The target is the CRISPR-associated endoribonuclease Cas2: MKNMRCIYVVYDIQDDGLRSNLANILLFYGLHRVQYSVFNGLISMEDKYNLLREINSLSIGKEDKIHIFDLCKNCMSNAIMIGKIDEGKEHIIF

The starting binder is an antibody Fv: VH: EVQLVESGGGLVQPGGSLRLSCAASGFTISRSGIHWVRQAPGKGLEWVGLIFLRNGETIYDPKFQDRATISADNSKNTAYLQMNSLRAEDTAVYYCARQVTFYRFYWGQGTLVTVSS VL: DIQMTQSPSSLSASVGDRVTITCRASRDIGKYLNWYQQKPGKAPKVLIYYANKLEEGVPSRFSGSGSGTDYTLTISSLQPEDFATYYCLQFNDMPFTFGQGTKVEIK

The site centers on a helix bearing Asn21, Asn24, Leu27 and Phe28, along with neighboring loop and strand residues and a second helix bearing Glu46, Asp47 and Glu54. Binder residues are marked HC (heavy chain) or LC (light chain) and numbered sequentially along each chain; unmarked residues are the target's. Nothing here has been made or tested, and all structures and binding effects are computed. Each step modifies the parent, the best design up to that point.

Step 1. What does LC F91L do to affinity for the target?

Prediction: It lowers it. LC Phe91, in CDR-L3, only grazes Asn21 and Asn24, and leucine grazes just Asn21. Such faint contacts do not explain the loss, though the ring may help support the loop.

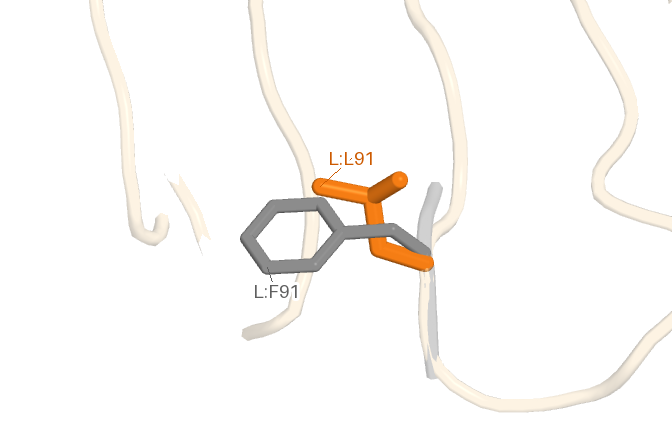
LC F91L is shown with the old side chain gray and the new one orange; target residues, blue in close-ups, are too distant to appear here. In every panel, a dashed line is a polar contact in that particular model; the description keeps to bonds found in a majority of the models.

Step 2. Which binds more strongly, the parent or HC R31N with LC R27T/D28Q/Y32E?

Prediction: The parent, by far. In the parent, HC Arg31 forms salt bridges with Glu46 and Asp47, and LC Tyr32 packs against and hydrogen-bonds to Asn21. LC Asp28 sits near the like-charged Asp15, while LC Arg27 has no steady partner. The variant cannot be placed reliably. Losing the HC charge or the LC ring could matter, but no single substitution can be blamed.

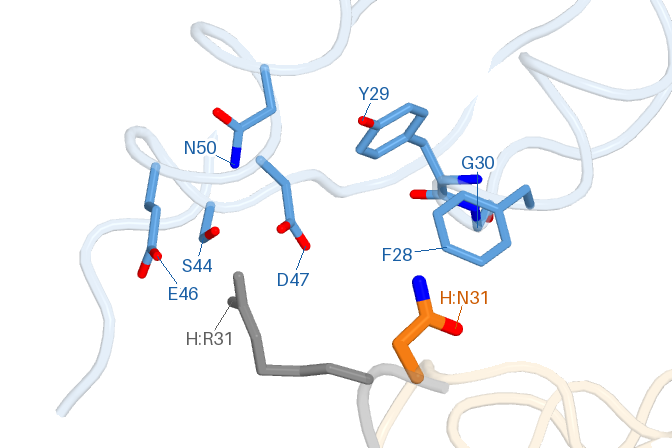
HC R31N is overlaid on the parent's pose near Glu46 and Asp47.

Step 3. Would HC N55W strengthen the binder's grip?

Prediction: No, it weakens it greatly. HC Asn55, in CDR-H2, hydrogen-bonds to the backbone of Leu27 and Leu31 and rests against Gly30 and His32. Tryptophan yields no dependable pose, probably because its bulky ring cannot mimic a small amide so close to the target's backbone.

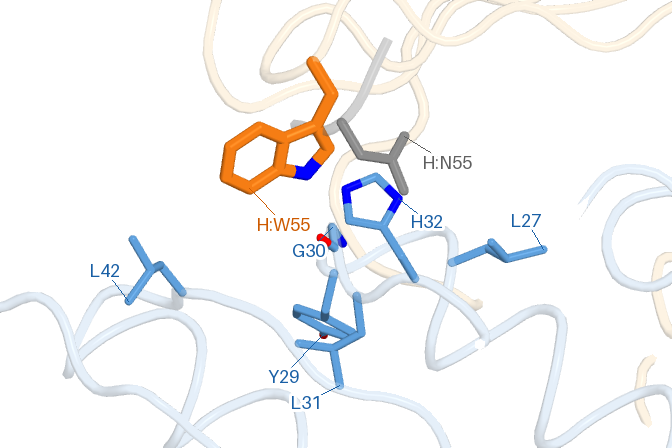
HC N55W is shown with Leu27, Gly30, Leu31 and His32.

Step 4. Would HC R54M outcompete the parent?

Prediction: No, it would plausibly lose by a wide margin. HC Arg54 lies along Phe28, Tyr29 and Gly30, hydrogen-bonds to the Phe28 backbone and pairs with Asp47. With methionine, the pose is uncertain. A long, flexible side chain seems insufficient without arginine's charged, hydrogen-bonding tip.

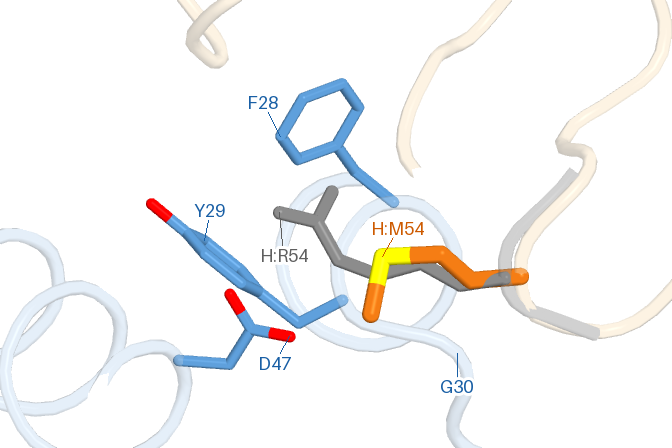
HC R54M is shown with Phe28, Tyr29, Gly30 and Asp47.

Step 5. How does LC Y32W affect affinity?

Prediction: It lowers it sharply. LC Tyr32, in CDR-L1, meets Asn21 through both packing and a hydrogen bond. Tryptophan is bulkier and lacks the hydroxyl, either of which might explain why no reliable complex emerges.

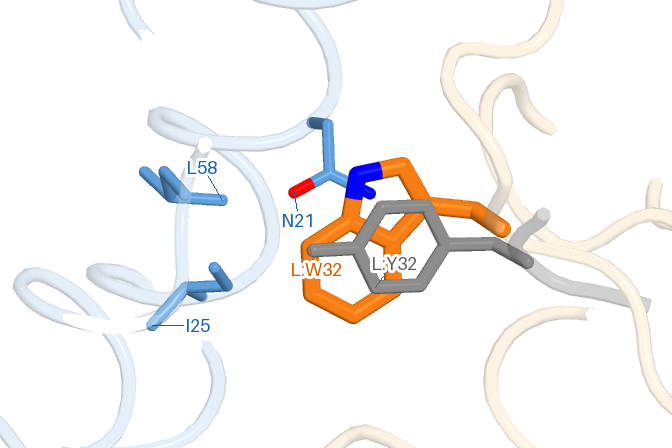
LC Y32W is shown with Asn21, Ile25 and Leu58.

Step 6. Rank HC Y103E against the parent: which binds more strongly?

Prediction: Neither; they look equivalent. HC Tyr103, in CDR-H3, only brushes Glu54 and Ser57, so there may be little to lose. Glutamate puts a negative charge near Glu54, but elsewhere the like-charge encounter between LC Asp28 and Asp15 disappears. LC Tyr32 also reaches Leu58, while HC Arg54 stops packing against Asp47. These changes may cancel.

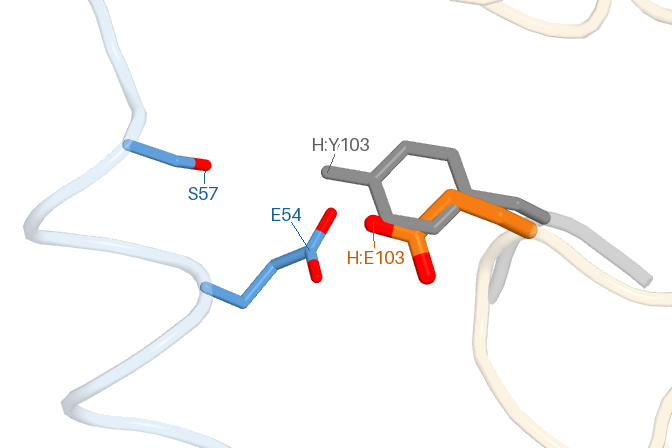
HC Y103E is shown with Glu54 and Ser57.

Step 7. Would LC Y32F tighten binding?

Prediction: No, it loosens it. Phenylalanine keeps the ring that lies against Asn21 but drops the hydroxyl, and the pose becomes uncertain. Together with the tryptophan result, this suggests that tyrosine's hydrogen bonding matters as well as its shape.

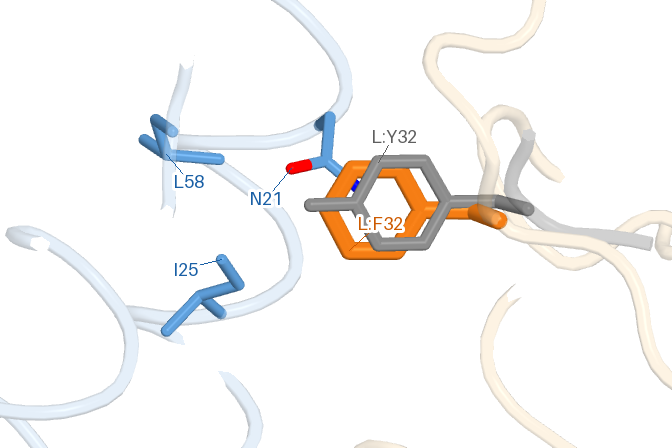
LC Y32F is shown with Asn21, Ile25 and Leu58.

Step 8. Would LC N92F beat the parent in competition for the target?

Prediction: Yes, plausibly by a wide margin, and it becomes the parent. LC Asn92, in CDR-L3, hydrogen-bonds to the Gly17 backbone and, through its own backbone, to Asn24. Phenylalanine instead covers Gly17, Leu18 and Asn21, and its backbone bonds to Asn21. Glycine's lack of a side chain probably lets the ring lie close to the helix. LC Arg27 also gains a salt bridge with Asp15, although HC Arg31 loses its bridge with Glu46.

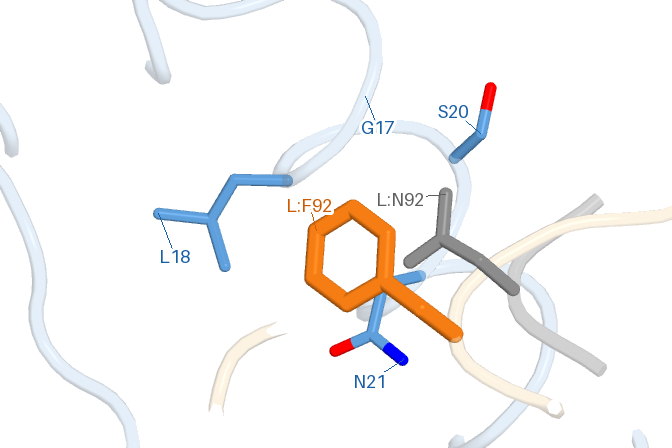
LC N92F is shown with Gly17, Leu18, Ser20 and Asn21.

Step 9. What does HC F52Y/T58I/V100S with LC F91Y do to affinity?

Prediction: It raises it, and all four substitutions carry forward. HC Tyr52, in CDR-H2, keeps phenylalanine's packing against Leu27 and Phe28 and adds packing and a hydrogen bond with Asn24. HC position 58 has no steady contact before or after, HC position 100 still just skims Phe28, and LC position 91 stays marginal. The new hydrogen bond is a plausible contributor, but the gain belongs to the group.

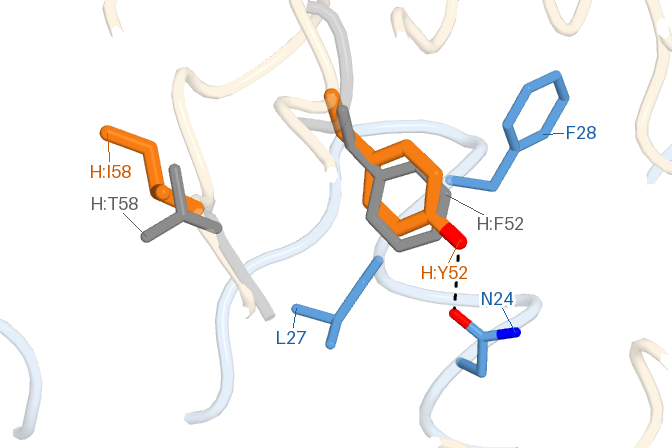
HC F52Y/T58I is shown with Asn24, Leu27 and Phe28.

Step 10. Which is the stronger binder, HC G33N or the parent?

Prediction: The parent, by a long way. HC Gly33, in CDR-H1, scarcely reaches Phe28. Asparagine does pack against it, but HC Arg54 loses its Phe28 packing, HC Tyr52 its hydrogen bond to Asn24, and HC Phe102 its Asn24 packing. The added side chain seems to crowd out more useful contacts.

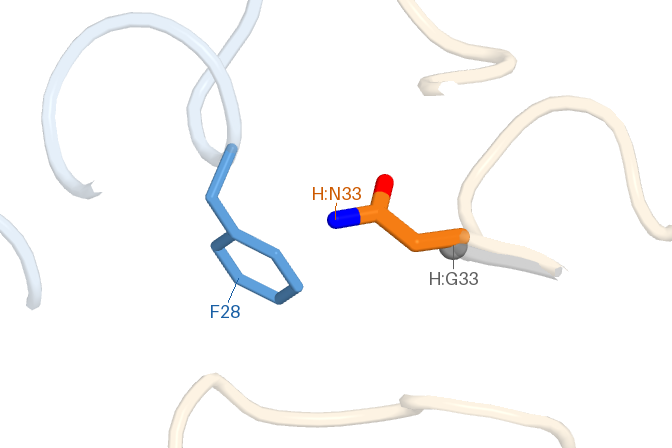
HC G33N is shown with Phe28.

Step 11. Would HC F102I strengthen the grip?

Prediction: No, binding stays roughly where it is, and the parent is kept. HC Phe102, in CDR-H3, lies against Asn24, Ile25 and Phe28. Isoleucine keeps Ile25 and Phe28 and trades Asn24 for Tyr29 and Glu54. This patch apparently accepts hydrophobic bulk with or without a ring.

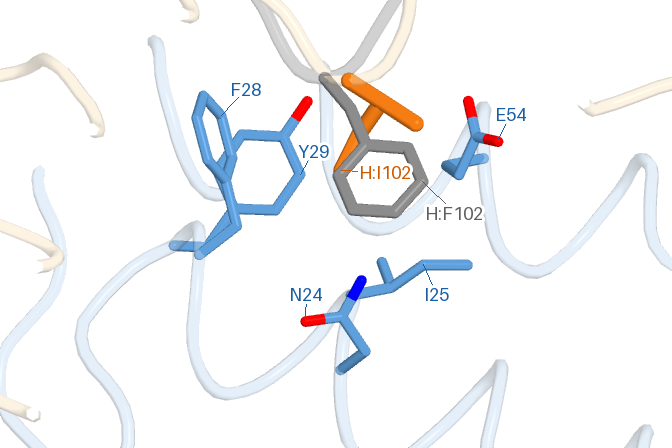
HC F102I is shown with Asn24, Ile25, Phe28, Tyr29 and Glu54.

Step 12. Would LC F92N outcompete the parent?

Prediction: No, it would plausibly lose. Asparagine recovers its hydrogen bonds with Gly17 and Asn24 but gives up the ring's packing against Gly17 and Asn21. The link from HC Tyr52 to Asn24 and the bridge from LC Arg27 to Asp15 also go. Gains elsewhere, including a salt bridge from HC Glu57 to Lys89, apparently cannot compensate.

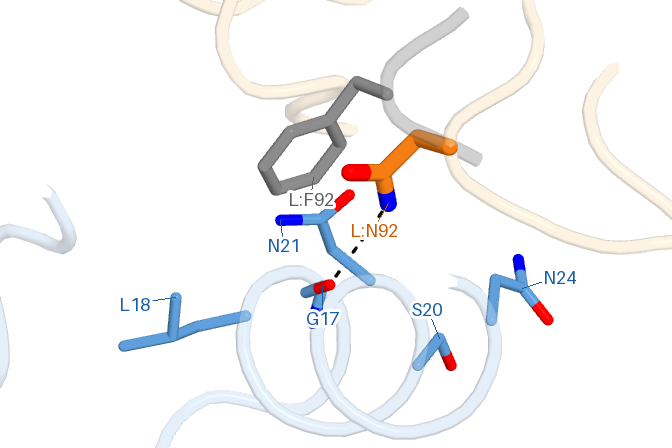
LC F92N is shown with Gly17, Leu18, Asn21 and Asn24.

Step 13. What happens to affinity with HC G33V/Q99F and LC Y32Q/Y91T?

Prediction: It falls steeply. In the parent, HC Gln99 packs against Phe28 with HC Gly33 nearby. LC Tyr32 now rests on Asn21 and hydrogen-bonds to Glu54, and LC Tyr91 grazes Asn21 and Asn24. The variant has no trustworthy pose. Crowding at Phe28 and the loss of LC Tyr32 would fit earlier steps, but the effects cannot be separated.

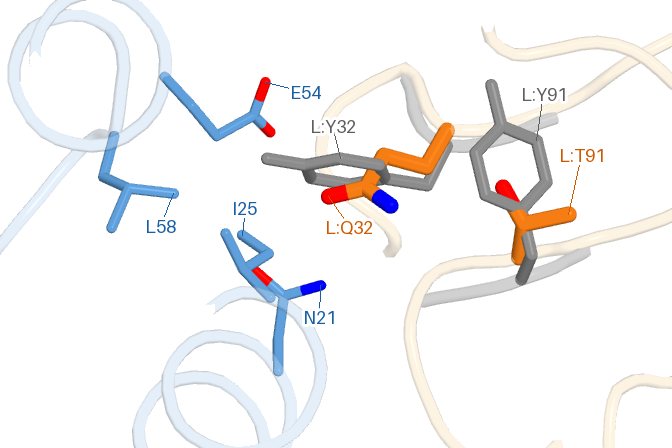
LC Y32Q/Y91T is overlaid on the parent's pose near Asn21, Ile25, Glu54 and Leu58.

Step 14. Rank HC R54Y against the parent: which holds the target more tightly?

Prediction: The parent, by far. Tyrosine can pack and donate a hydrogen bond, but it cannot replace arginine's salt bridge with Asp47, and the complex is poorly defined. As with methionine, the missing positive tip is a likely cause.

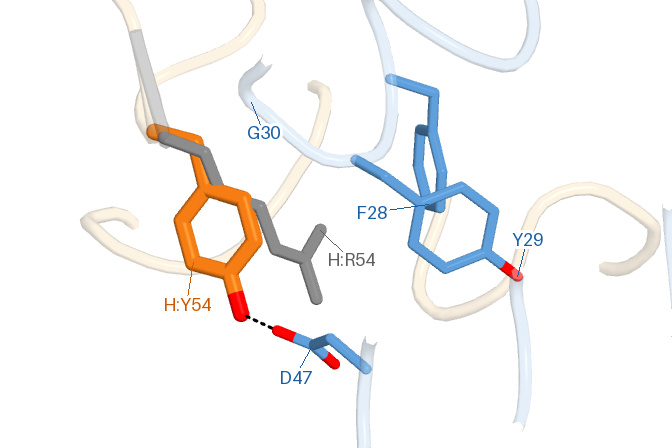
HC R54Y is shown with Phe28, Tyr29, Gly30 and Asp47.

Step 15. Would HC Y103R strengthen binding?

Prediction: Yes, and it becomes the parent. By now HC Tyr103 packs against and hydrogen-bonds to Glu54. Arginine keeps the packing, forms a salt bridge with Glu54 and hydrogen-bonds to Ser57, while HC Phe102 reaches Glu54 and LC Tyr32 reaches Leu58. Opposite charge probably helps, though glutamate's harmlessness in an earlier parent suggests this position is a bonus rather than an anchor.

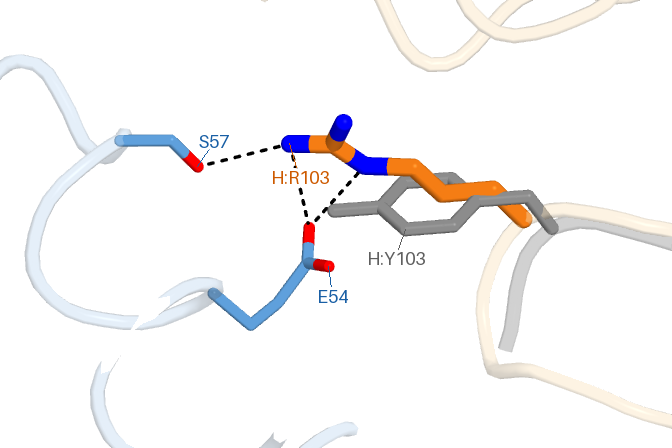
HC Y103R is shown with Glu54 and Ser57.

Step 16. Would LC F92Y win out over the parent?

Prediction: Plausibly not; they look evenly matched, so phenylalanine stays. Tyrosine still covers Gly17 and Asn21 and exchanges packing on Leu18 for a hydrogen bond to its backbone. LC Arg27 loses its bridge with Asp15. The shared ring appears to be what counts.

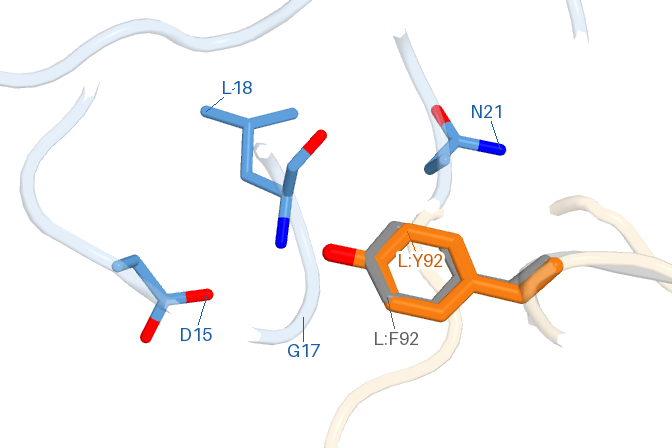
LC F92Y is shown with Asp15, Gly17, Leu18 and Asn21.

Step 17. What does HC Y52L/R103Y with LC Y32M/F92L do to affinity?

Prediction: It lowers it greatly. The binder shifts, and HC Asn55 loses its backbone bonds to Leu27 and Leu31. HC Leu52 keeps Phe28 but leaves Asn24 and Leu27, and HC Tyr103 touches Glu54 without a salt bridge. LC Met32 retains only Asn21, and LC Leu92 leaves the Gly17 patch. New contacts near the target's C-terminus apparently do not make up for this, and no one substitution is isolated as the cause.

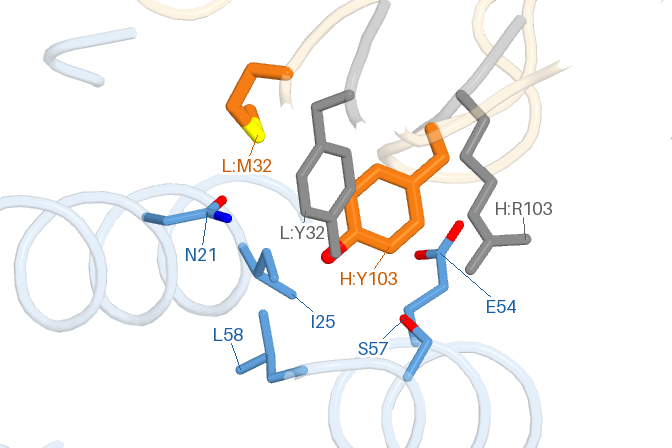
HC R103Y and LC Y32M are shown with Asn21, Ile25, Glu54, Ser57 and Leu58.

The best design overall comes from step 15 and carries HC F52Y/T58I/V100S/Y103R and LC F91Y/N92F. It has a confidently modelled interface and is predicted to bind far more strongly than the starting antibody.

Its sequence is: VH: EVQLVESGGGLVQPGGSLRLSCAASGFTISRSGIHWVRQAPGKGLEWVGLIYLRNGEIIYDPKFQDRATISADNSKNTAYLQMNSLRAEDTAVYYCARQSTFRRFYWGQGTLVTVSS VL: DIQMTQSPSSLSASVGDRVTITCRASRDIGKYLNWYQQKPGKAPKVLIYYANKLEEGVPSRFSGSGSGTDYTLTISSLQPEDFATYYCLQYFDMPFTFGQGTKVEIK

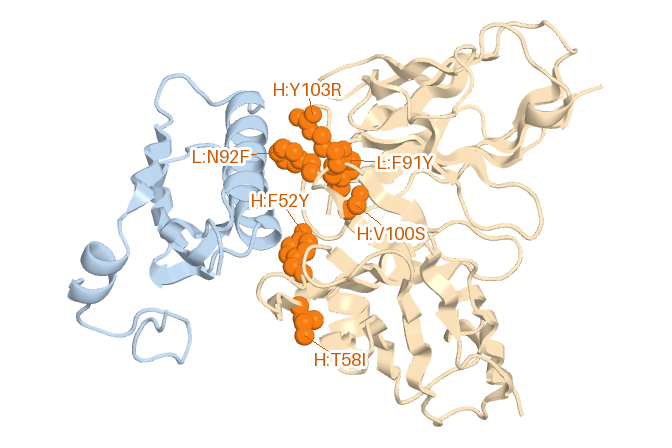
The final complex is shown with the target pale blue, the binder pale orange and side chains that differ from the start as orange spheres.

Against this target, the predictions favor a hydrophobic center around Phe28, framed by precise polar contacts. HC position 54 calls for arginine to reach Asp47 and the Phe28 backbone, and HC position 55 for a compact amide against the Leu27 and Leu31 backbone. HC position 102 accepts phenylalanine or isoleucine. Tyrosine at HC position 52 spans Asn24, Leu27 and Phe28, though it is never tested alone.

On the light chain, the predictions favor phenylalanine or tyrosine at position 92, over Gly17 and Asn21, and specifically tyrosine at position 32. Arginine at HC position 103 suits Glu54, and the untested individual roles of HC Arg31 and LC Arg27 may follow the same logic, since both pair with acidic residues.

The changes to avoid are a neutral residue at HC position 54, bulk at HC position 55, a side chain crowding Phe28 from HC position 33, and loss of the tyrosine at LC position 32 or the rings at LC positions 91 and 92.